Interviewer: What is the target?

Designer: A protein from Mycobacteriaceae with a TetR-type helix-turn-helix domain. The binder is a helical minibinder of 63 residues.

Interviewer: The target sequence is: MAPKPKSTRLSVEDWLEVGYTVLAEEGVRALKVERLCQQAGVTRGSFYWHFEDIDNYRAALVESWNKFLERDRQALSELDSLPPRQRLSAMMGTLVSPQYWMLERAMREWARLDPVAAENIRAADRHLLRTVTKAYRDYGFSPEDAKLRAELTFAAGIGLLHLTGSAEQAQSLAQRERFLDLMLTEAGVASDH

The starting binder is: MSRSEIVGPGEFHELYVKFQIKFLKKNVGSKKFKNFVDLFEEFYKEFDKFIDKVVEKRLKELQ

Backbone model:
């Protein structure tokens, strides 16, 4: 007597990764039960084992992404011991990971439609701007100049996120370092003697 | 199966950040690297090897 095949059910975490993939490739409007099941290669029954409906799933995905933002904040705090230029380089490199680029763009687009996601992003962005400002201040800029340079650095990152389709298309490593050389020009050197 | 089917975008980013922080804490200030471009190029090379090992291990577990 042959044993029956075991049914395999995706975990909640598996379903969230499926959602991240669909978001990154097609955007928030593609987050529908049929599309998610097609991506995962499983039936609607497998989806409904974990989620009451698509709104329940979408809420879980927003919550999961907020936990991502919190872990990134904690990880970035470990860079505080690095010299300021290295901190800036590492923060830029961390935020442009190859597979995360499209997901972050999709999540920021979703935040225009979802108040919870919007608040999560605003809180994360405020913390990031404080961290980047501190790096410019530690490098030697006045508080006012450091804030301006941090805002310009952040704006450049957001601009590239929306202008390009991938991290490979955005900036090479050499271009990121040249950008930082530009941003670090004239630290504390303005007066003639 | 592609690497992206084995390690999804969420997990990939989590591994990337952890690995980068550990690598930088170990290697910043090392005389091994003449500049930051060389440092980060070594990071990407080492991370690519690490991810290949993760993918290889998971593929073996499926066999």
């Amino acid at each position: 007597m042959a044993p029956k095949p075991k049914s395999t059910r995706l975990s909640v975490e598996d379903w969230l990764e499926v959602g991240y993939t669909v978001l990154a490739e097609e955007g928030v409007r593609a987050l529908k039960v049929e599309r998610l099941c097609q991506q995962a290669g499983v039936t609607r029954g497998s989806f409904y084992w974990h989620f009451e409906d698509i709104d329940n799933y979408r809420a879980a995905l927003v919550e999961s992404w907020n936990k991502f933002l919190e872990r990134d904040r904690q990880a970035l705090s470990e860079l505080d011991s690095l010299p300021p230029r290295q901190r800036l380089s590492a923060m830029m490199g961390t935020l442009v990971s190859p597979q995360y680029w499209m997901l972050e763009r999709a999540m920021r687009e979703w935040a225009r439609l979802d108040p919870v996601a919007a608040e999560n992003i605003r809180a994360a962005d405020r913390h990031l701007l404080r961290t980047v400002t501190k790096a410019y201040r530690d490098y030697g800029f006045s508080p006012e100049d450091a804030k301006l340079r941090a805002e310009l650095t952040f704006a450049a990152g957001i601009g590239l996120l929306h202008l390009t389709g991938s991290a490979e298309q955005a900036q090479s490593l050499a271009q990121r370092e040249r950008f930082l050389d530009l941003m670090l020009t004239e630290a504390g050197v303005a007066s003639d003697h | 199966m592609s690497r992206s089917e084995i390690v999804g975008p969420g997990e990939f980013h989590e591994l990337y950040v952890k690995f980068q922080i550990k690598f930088l804490k170990k290697n910043v200030g090392s005389k091994k690297f003449k500049n930051f471009v060389d440092l980060f190029e070594e990071f990407y090379k080492e991370f690519d090897k690490f991810i290949d090992k993760v993918v290889e291990k998971r593929l073996k577990e499926l066999q």

Where do they meet?

Designer: On a mostly helical surface. The binder's second helix runs from the target's Glu17 and Tyr20 past Thr94 to Leu79, and its third lies against the target's Gln86, Leu173 and Glu177. All the structures here are models, so every effect on binding is a prediction rather than a measurement.

Interviewer: The first round puts aspartate in place of the binder's Gly8, a loop residue that grazes the target's Glu17 and Gln99. How does affinity respond?

Designer: Predicted affinity decreases, and no reliable bound arrangement emerges. An acid near the target's Glu17 may be repelled, or the loop may need glycine's flexibility.

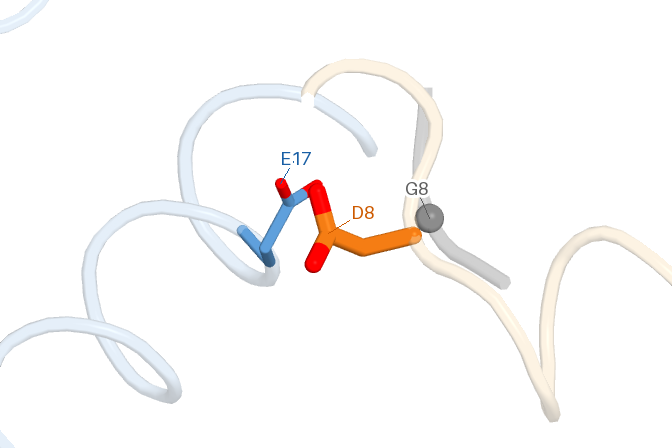
Aspartate in place of Gly8, overlaid on the earlier pose near target Glu17, with the old side chain gray, the new one orange and target residues blue. Here and below, any dashes link polar atoms that lie close in one sampled model; the text goes by what most predictions agree on, which may be fewer bonds.

Interviewer: Take glutamate in place of Gln20, which hydrogen-bonds to the target's Thr94, with proline in place of Glu41, which brushes its Leu173. Enhancing or reducing?

Designer: Expected to be reducing, with the binder's placement now uncertain. Glutamate lacks glutamine's hydrogen-bond donor and proline tends to disrupt helices, so either could be responsible.

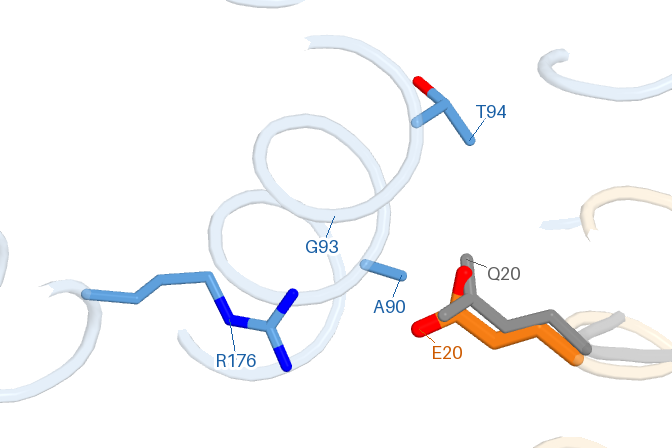
Glutamate in place of Gln20, near target Ala90, Gly93, Thr94 and Arg176.

Interviewer: Now threonine in place of Val7, which skims the target's Gln99, and asparagine in place of Tyr16. That tyrosine hydrogen-bonds to the target's Gly93 backbone and rests against Thr94, Ser97 and Pro98. Would they raise or lower binding?

Designer: Lower it, most likely. The model finds no convincing fit, so there are no new contacts to interpret, and neither mutation can be singled out.

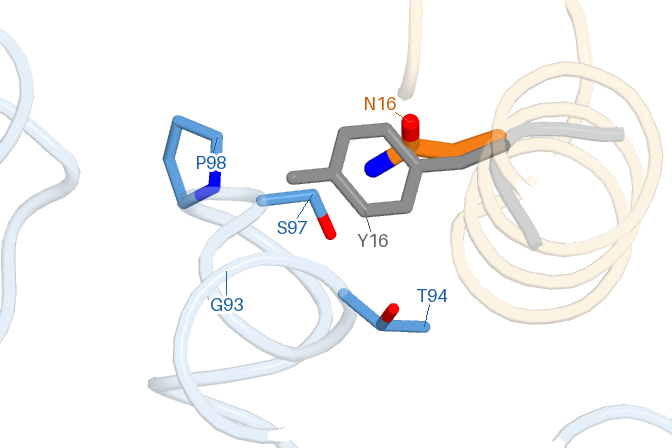
Asparagine in place of Tyr16, near target Gly93, Thr94, Ser97 and Pro98.

Interviewer: The binder's His13 hydrogen-bonds to the target's Asp72 and Ser97 and leans on its Tyr100. Could phenylalanine in place of His13 give a tighter hold?

Designer: No, a far looser predicted hold, without a dependable pose. Phenylalanine keeps a ring but has no nitrogens to hydrogen-bond with, which probably leaves those polar partners unsatisfied.

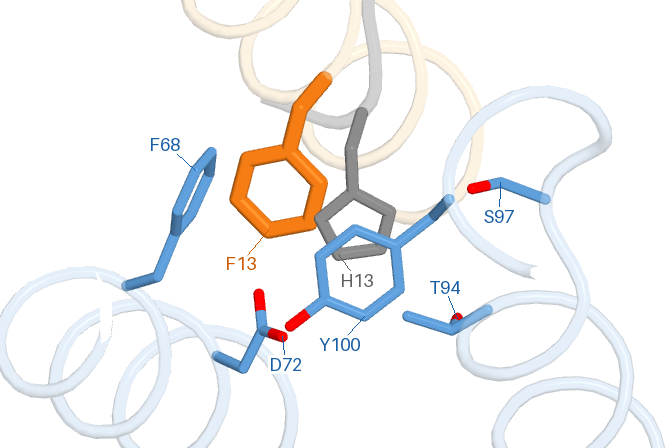
Phenylalanine in place of His13, overlaid on the earlier pose near target Asp72, Ser97 and Tyr100.

Interviewer: On the third helix, Phe36 lies against the target's Arg85, Gln86 and Glu177. Does asparagine in place of Phe36 sacrifice binding strength?

Designer: No, predicted strength improves greatly, and this becomes the current lead. Asparagine hydrogen-bonds to the target's Gln86 and Glu177, suggesting that this polar patch prefers a small polar group to a greasy ring. Elsewhere, the binder's Glu14 reaches target Phe68, its Gln20 meets target Ala90, and its Leu24 shifts from Ala90 to Leu82.

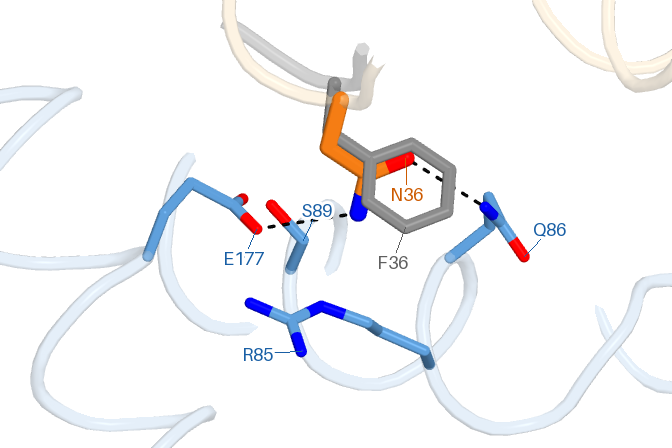
Asparagine in place of Phe36, near target Arg85, Gln86 and Glu177.

Interviewer: The binder's Ile21 nestles against the target's Ala75, Glu78 and Leu79. What is the effect of valine in place of Ile21?

Designer: No discernible effect on predicted affinity, so isoleucine stays. Valine loses the target's Ala75, and some packing by the binder's His13 and Lys25 goes too. It keeps Glu78 and Leu79 on the target, which apparently suffices.

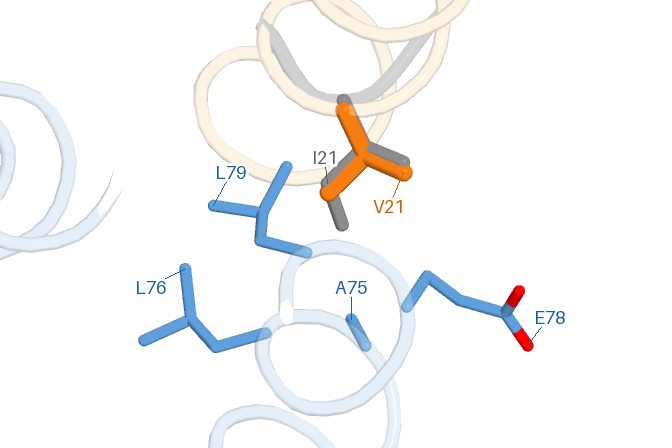
Valine in place of Ile21, near target Ala75, Glu78 and Leu79.

Interviewer: Consider valine in place of Gly10, whose backbone hydrogen-bonds to the target's Glu17, with serine in place of Val28, which touches its Leu82, Pro83 and Gln86. Which way does affinity go?

Designer: The pair is expected to enhance it, and both join the current lead. Val10 keeps the backbone bond and adds packing against the target's Tyr20, Trp65 and Phe68. Ser28 makes a backbone hydrogen bond to target Gln86, which the binder's Leu39 now touches and its Asn36 releases. Filling that aromatic hollow is a plausible explanation, though the credit cannot be divided.

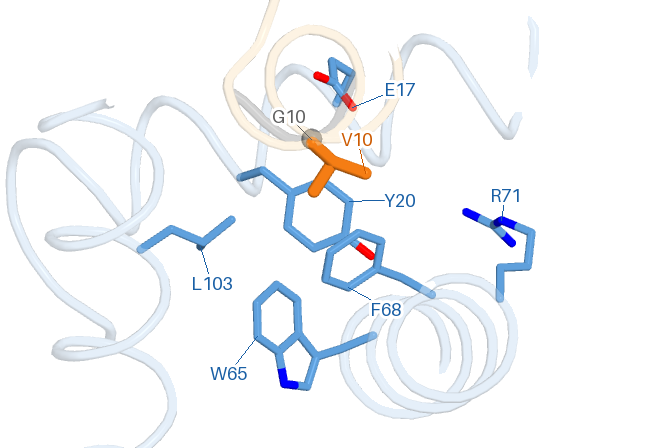
Valine in place of Gly10, near target Glu17, Tyr20, Trp65 and Phe68.

Interviewer: The binder's Glu14 sits against the target's Phe68 and forms a salt bridge with its Arg71. Would tyrosine in place of Glu14 raise or lower binding?

Designer: Lower it, the model suggests. Tyrosine rests on the target's Arg71, giving up both the salt bridge and Phe68, while the binder's Glu5 nears the similarly charged target Glu25. A rigid ring may fit here less well than a flexible chain.

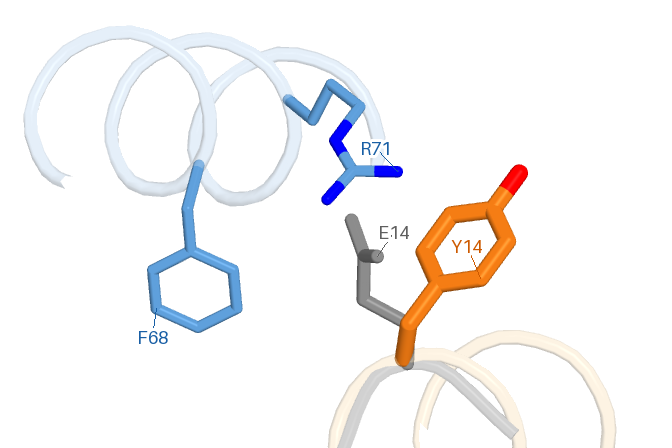
Tyrosine in place of Glu14, near target Phe68 and Arg71.

Interviewer: Suppose we have tyrosine in place of Ser28 and histidine in place of Asn36, residues that hydrogen-bond to the target's Gln86 and Glu177 respectively. A tighter hold?

Designer: No, a looser one is predicted. Tyr28 lies on the target's Leu82 and Pro83, and His36 on its Arg85. Both hydrogen bonds disappear, as does the one from the binder's Tyr16, although its Lys25 gains one to the target's Glu78 backbone. One or both rings may be too bulky.

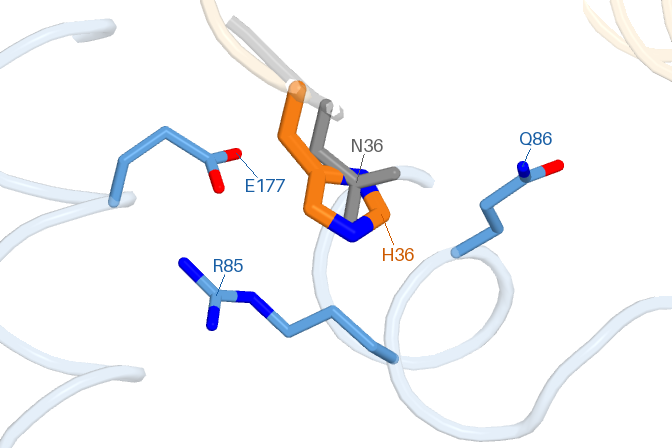
Histidine in place of Asn36, near target Arg85, Gln86 and Glu177.

Interviewer: Valine in place of Ile21 comes up again on this newer lead, where isoleucine still touches the target's Ala75, Glu78 and Leu79. Does it cost strength?

Designer: No, computed strength is preserved, and the current lead stands. Valine again gives up the target's Ala75, but the binder's Val17 picks it up, perhaps compensating.

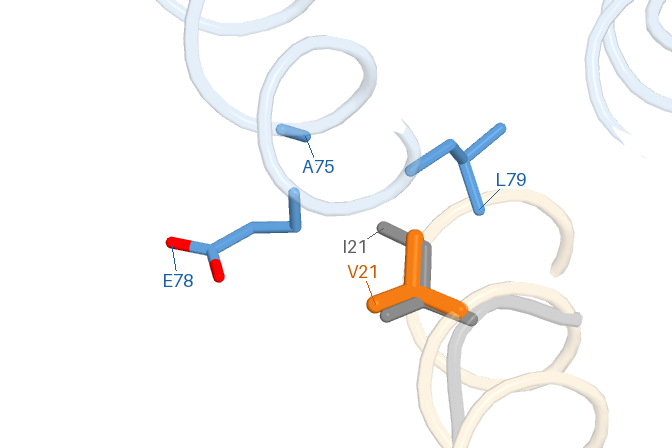
Valine in place of Ile21, beside target Ala75, Glu78 and Leu79.

Interviewer: The binder's Pro9 contacts the target's Tyr20, Thr21 and Leu103, while its Tyr16 engages target Gly93 and Thr94. Evaluate alanine in place of each.

Designer: Predicted affinity is about the same, and neither is kept. Ala9 touches the target's Gln99, Ala16 has no lasting partner, and the binder's Val37 gains target Leu173. The contacts don't explain why so much trimming is tolerated, but the tyrosine appears dispensable here, so its removal alone may not explain the earlier asparagine result.

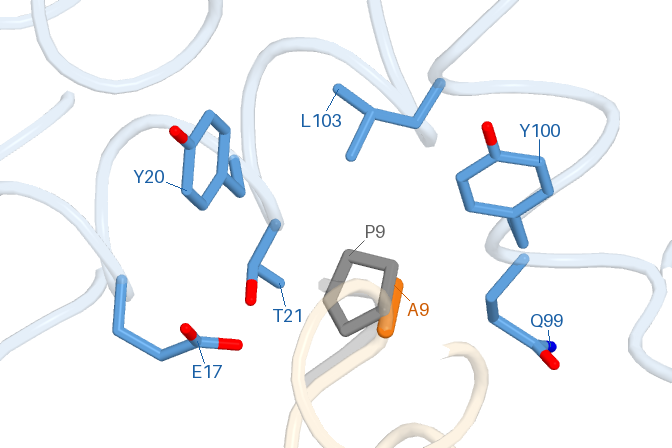
Alanine in place of Pro9, near target Tyr20, Thr21, Gln99 and Leu103.

Interviewer: And serine in place of Asn35, a binder loop residue without a consistent target contact? Enhancing or reducing?

Designer: Expected to be neither, so asparagine remains. Serine also stays off the target, which presumably makes this exchange of small polar residues unimportant.

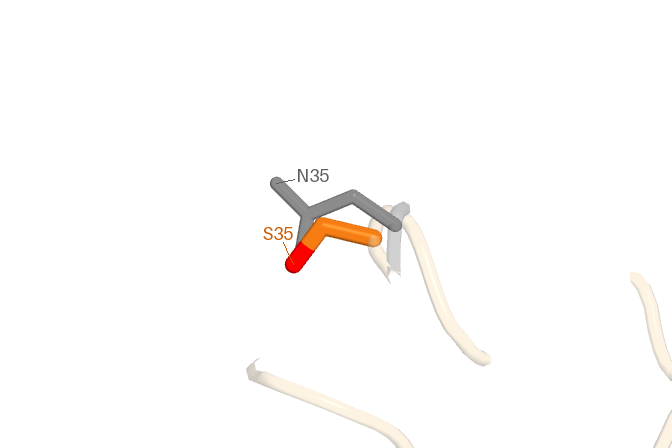
Serine in place of Asn35, with no target residue close enough to show.

Interviewer: Next is tryptophan in place of Ile21, beside the target's Ala75, Glu78 and Leu79, with phenylalanine in place of Lys25, which forms a salt bridge to that Glu78. Where does binding go?

Designer: Far lower, most likely. Trp21 hydrogen-bonds to the target's Ala75 backbone and touches Leu79 and Ala90, while Phe25 lies against the target's Glu78 and Leu82. The salt bridge is gone, and the binder's Glu5 approaches target Glu25. Lost charge pairing, crowding or both could outweigh the new contacts.

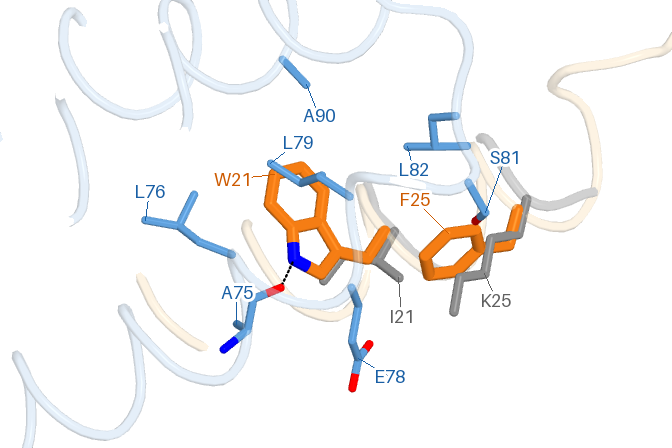
Tryptophan in place of Ile21 and phenylalanine in place of Lys25, near target Ala75, Glu78, Leu79 and Leu82.

Interviewer: What about lysine in place of Glu14, partner of the target's Phe68 and Arg71, with aspartate in place of Asn36, which hydrogen-bonds to its Glu177? Could they tighten the hold?

Designer: Yes, the modelled hold is tighter, and both enter the current lead. Lys14 keeps target Phe68 but loses the salt bridge, so that bridge seems inessential. Asp36 hydrogen-bonds to target Gln86 as the binder's Ser28 lets go. Yet Asp36 sits near target Glu177, and the binder's Glu5 near target Glu25, both like-charge pairings. The contacts don't fully account for the gain or assign it to either mutation.

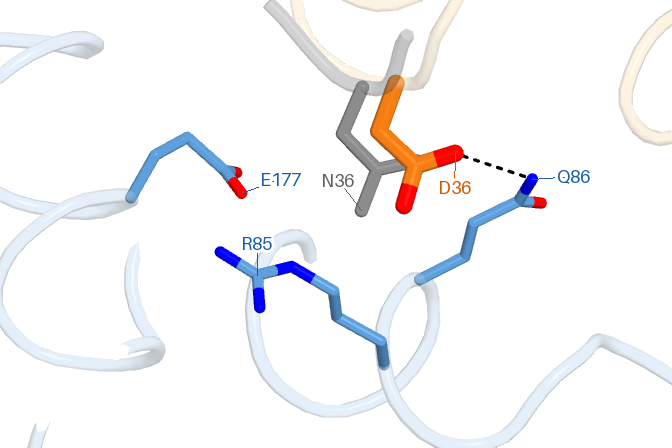
Aspartate in place of Asn36, near target Arg85, Gln86 and Glu177.

Interviewer: Take glycine in place of Ile6, which has no regular target contact, and isoleucine in place of Leu24, which touches the target's Leu82. Is strength sacrificed?

Designer: Yes, in the prediction. Gly6 stays off the target and Ile24 keeps Leu82. The binder's Ser4 and Glu41 gain contacts while its Lys25 and Leu39 lose packing, leaving no clear cause. Both new residues favor helices less than those they replace, which may matter.

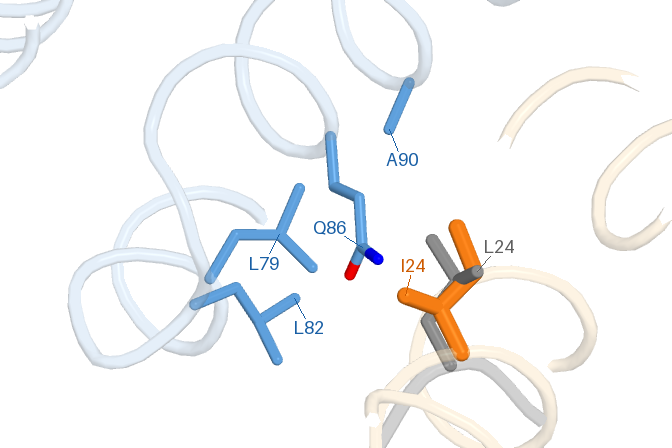
Isoleucine in place of Leu24, near target Leu79, Leu82, Gln86 and Ala90.

Interviewer: The binder's Leu39 meets the target's Gln86, and its Phe40 covers target Ser89, Ala90 and Leu173. What follows from isoleucine in place of Leu39 and methionine in place of Phe40?

Designer: Predicted affinity decreases sharply. Ile39 only grazes the target's Gln86, and Met40 retains just its Leu173. The third helix probably needs the fuller packing of one or both original residues.

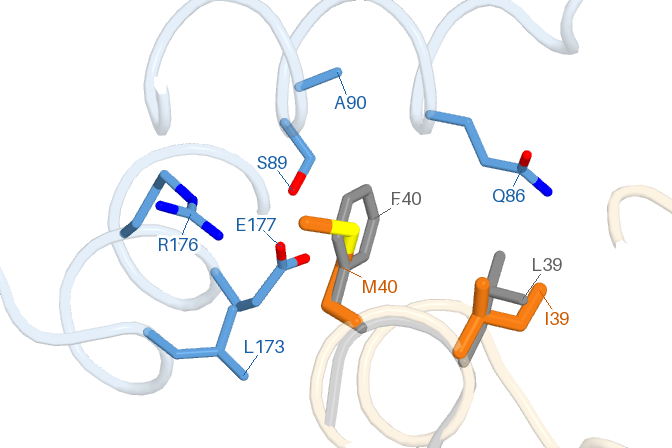
Isoleucine in place of Leu39 and methionine in place of Phe40, near target Gln86, Ser89, Ala90 and Leu173.

Interviewer: Now lysine in place of Glu5, which lies near the target's Glu25, and proline in place of Ser28, now only lightly touching its Leu82, Pro83 and Gln86. Enhancing or reducing?

Designer: Expected to be reducing. Lys5 removes the like-charge pairing but finds no stable partner. Pro28 just brushes target Gln86, and the binder's Asp36 loses its packing there. Proline may constrain the loop awkwardly, though its effect isn't isolated.

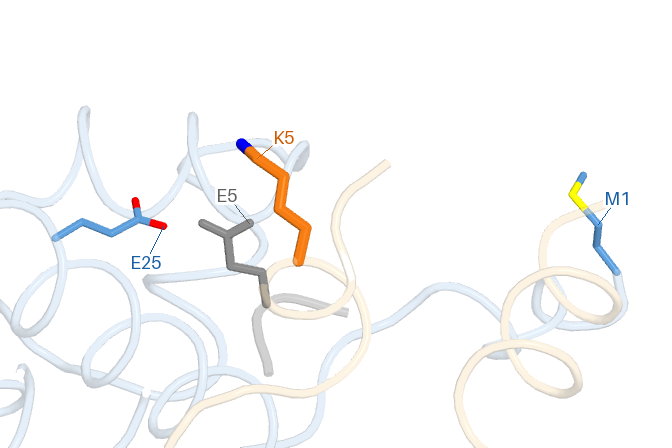
Lysine in place of Glu5, near target Met1 and Glu25.

Interviewer: The binder's Gln20 now lies against the target's Ala90 and hydrogen-bonds to its backbone. Would tyrosine in place of Gln20 raise or lower binding?

Designer: Lower it greatly, by the prediction. Tyrosine touches target Ala90 without the hydrogen bond. The binder's Leu39 and Phe40 lose packing, and its Glu11 nears target Glu17. The spot likely suits a slim, neutral hydrogen-bond donor, which would also fit the earlier glutamate result.

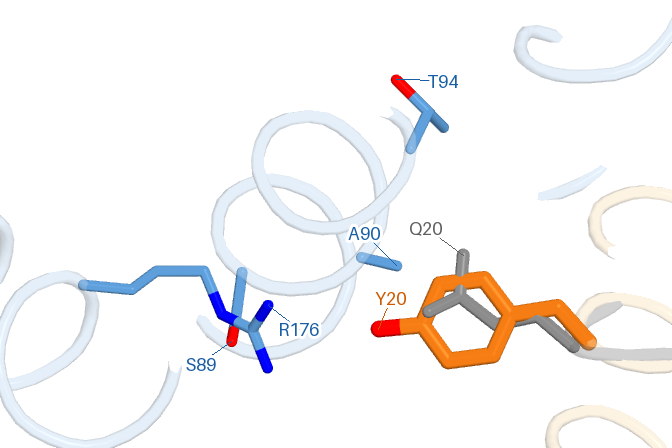
Tyrosine in place of Gln20, near target Ser89, Ala90, Thr94 and Arg176.

Interviewer: Which design comes out best overall?

Designer: The one with valine in place of Gly10, lysine in place of Glu14, serine in place of Val28 and aspartate in place of Phe36. It is predicted to bind far better than the start, with a confidently modelled interface.

Its sequence is: MSRSEIVGPVEFHKLYVKFQIKFLKKNSGSKKFKNDVDLFEEFYKEFDKFIDKVVEKRLKELQ

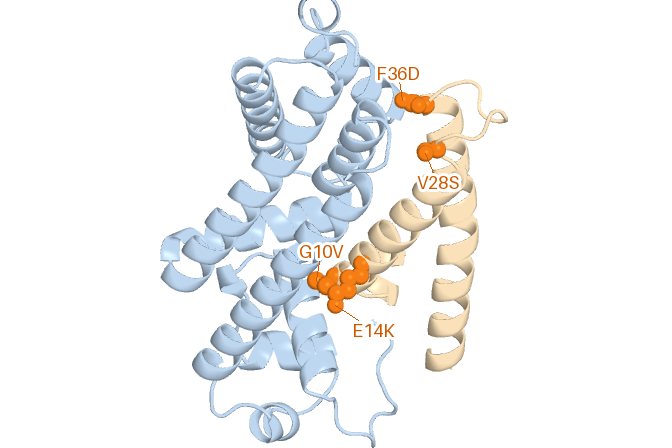
The final complex, with the target pale blue, the binder pale orange and side chains that differ from the start as orange spheres.

Interviewer: So what does this target want from a binder?

Designer: The predictions favor a small polar residue at binder position 36, beside the target's Gln86 and Glu177. They also favor His13 bonding to target Asp72 and Gln20 bonding to the target's Ala90 backbone. Those are the clearest lessons, because each position has a mutation made alone.

Paired mutations suggest valine at 10 against the target's aromatic cluster, a flexible chain at 14 reaching target Phe68, Lys25 facing target Glu78, serine at 28, and Leu39 and Phe40 packing from the third helix. Position 21 accepts isoleucine or valine, and 35 accepts asparagine or serine.

The predictions argue against aspartate at 8, phenylalanine at 13 or 36, and tyrosine at 14 or 20. Less certainly, they discourage large rings at 21, 25 and 28, and proline at 28 or 41.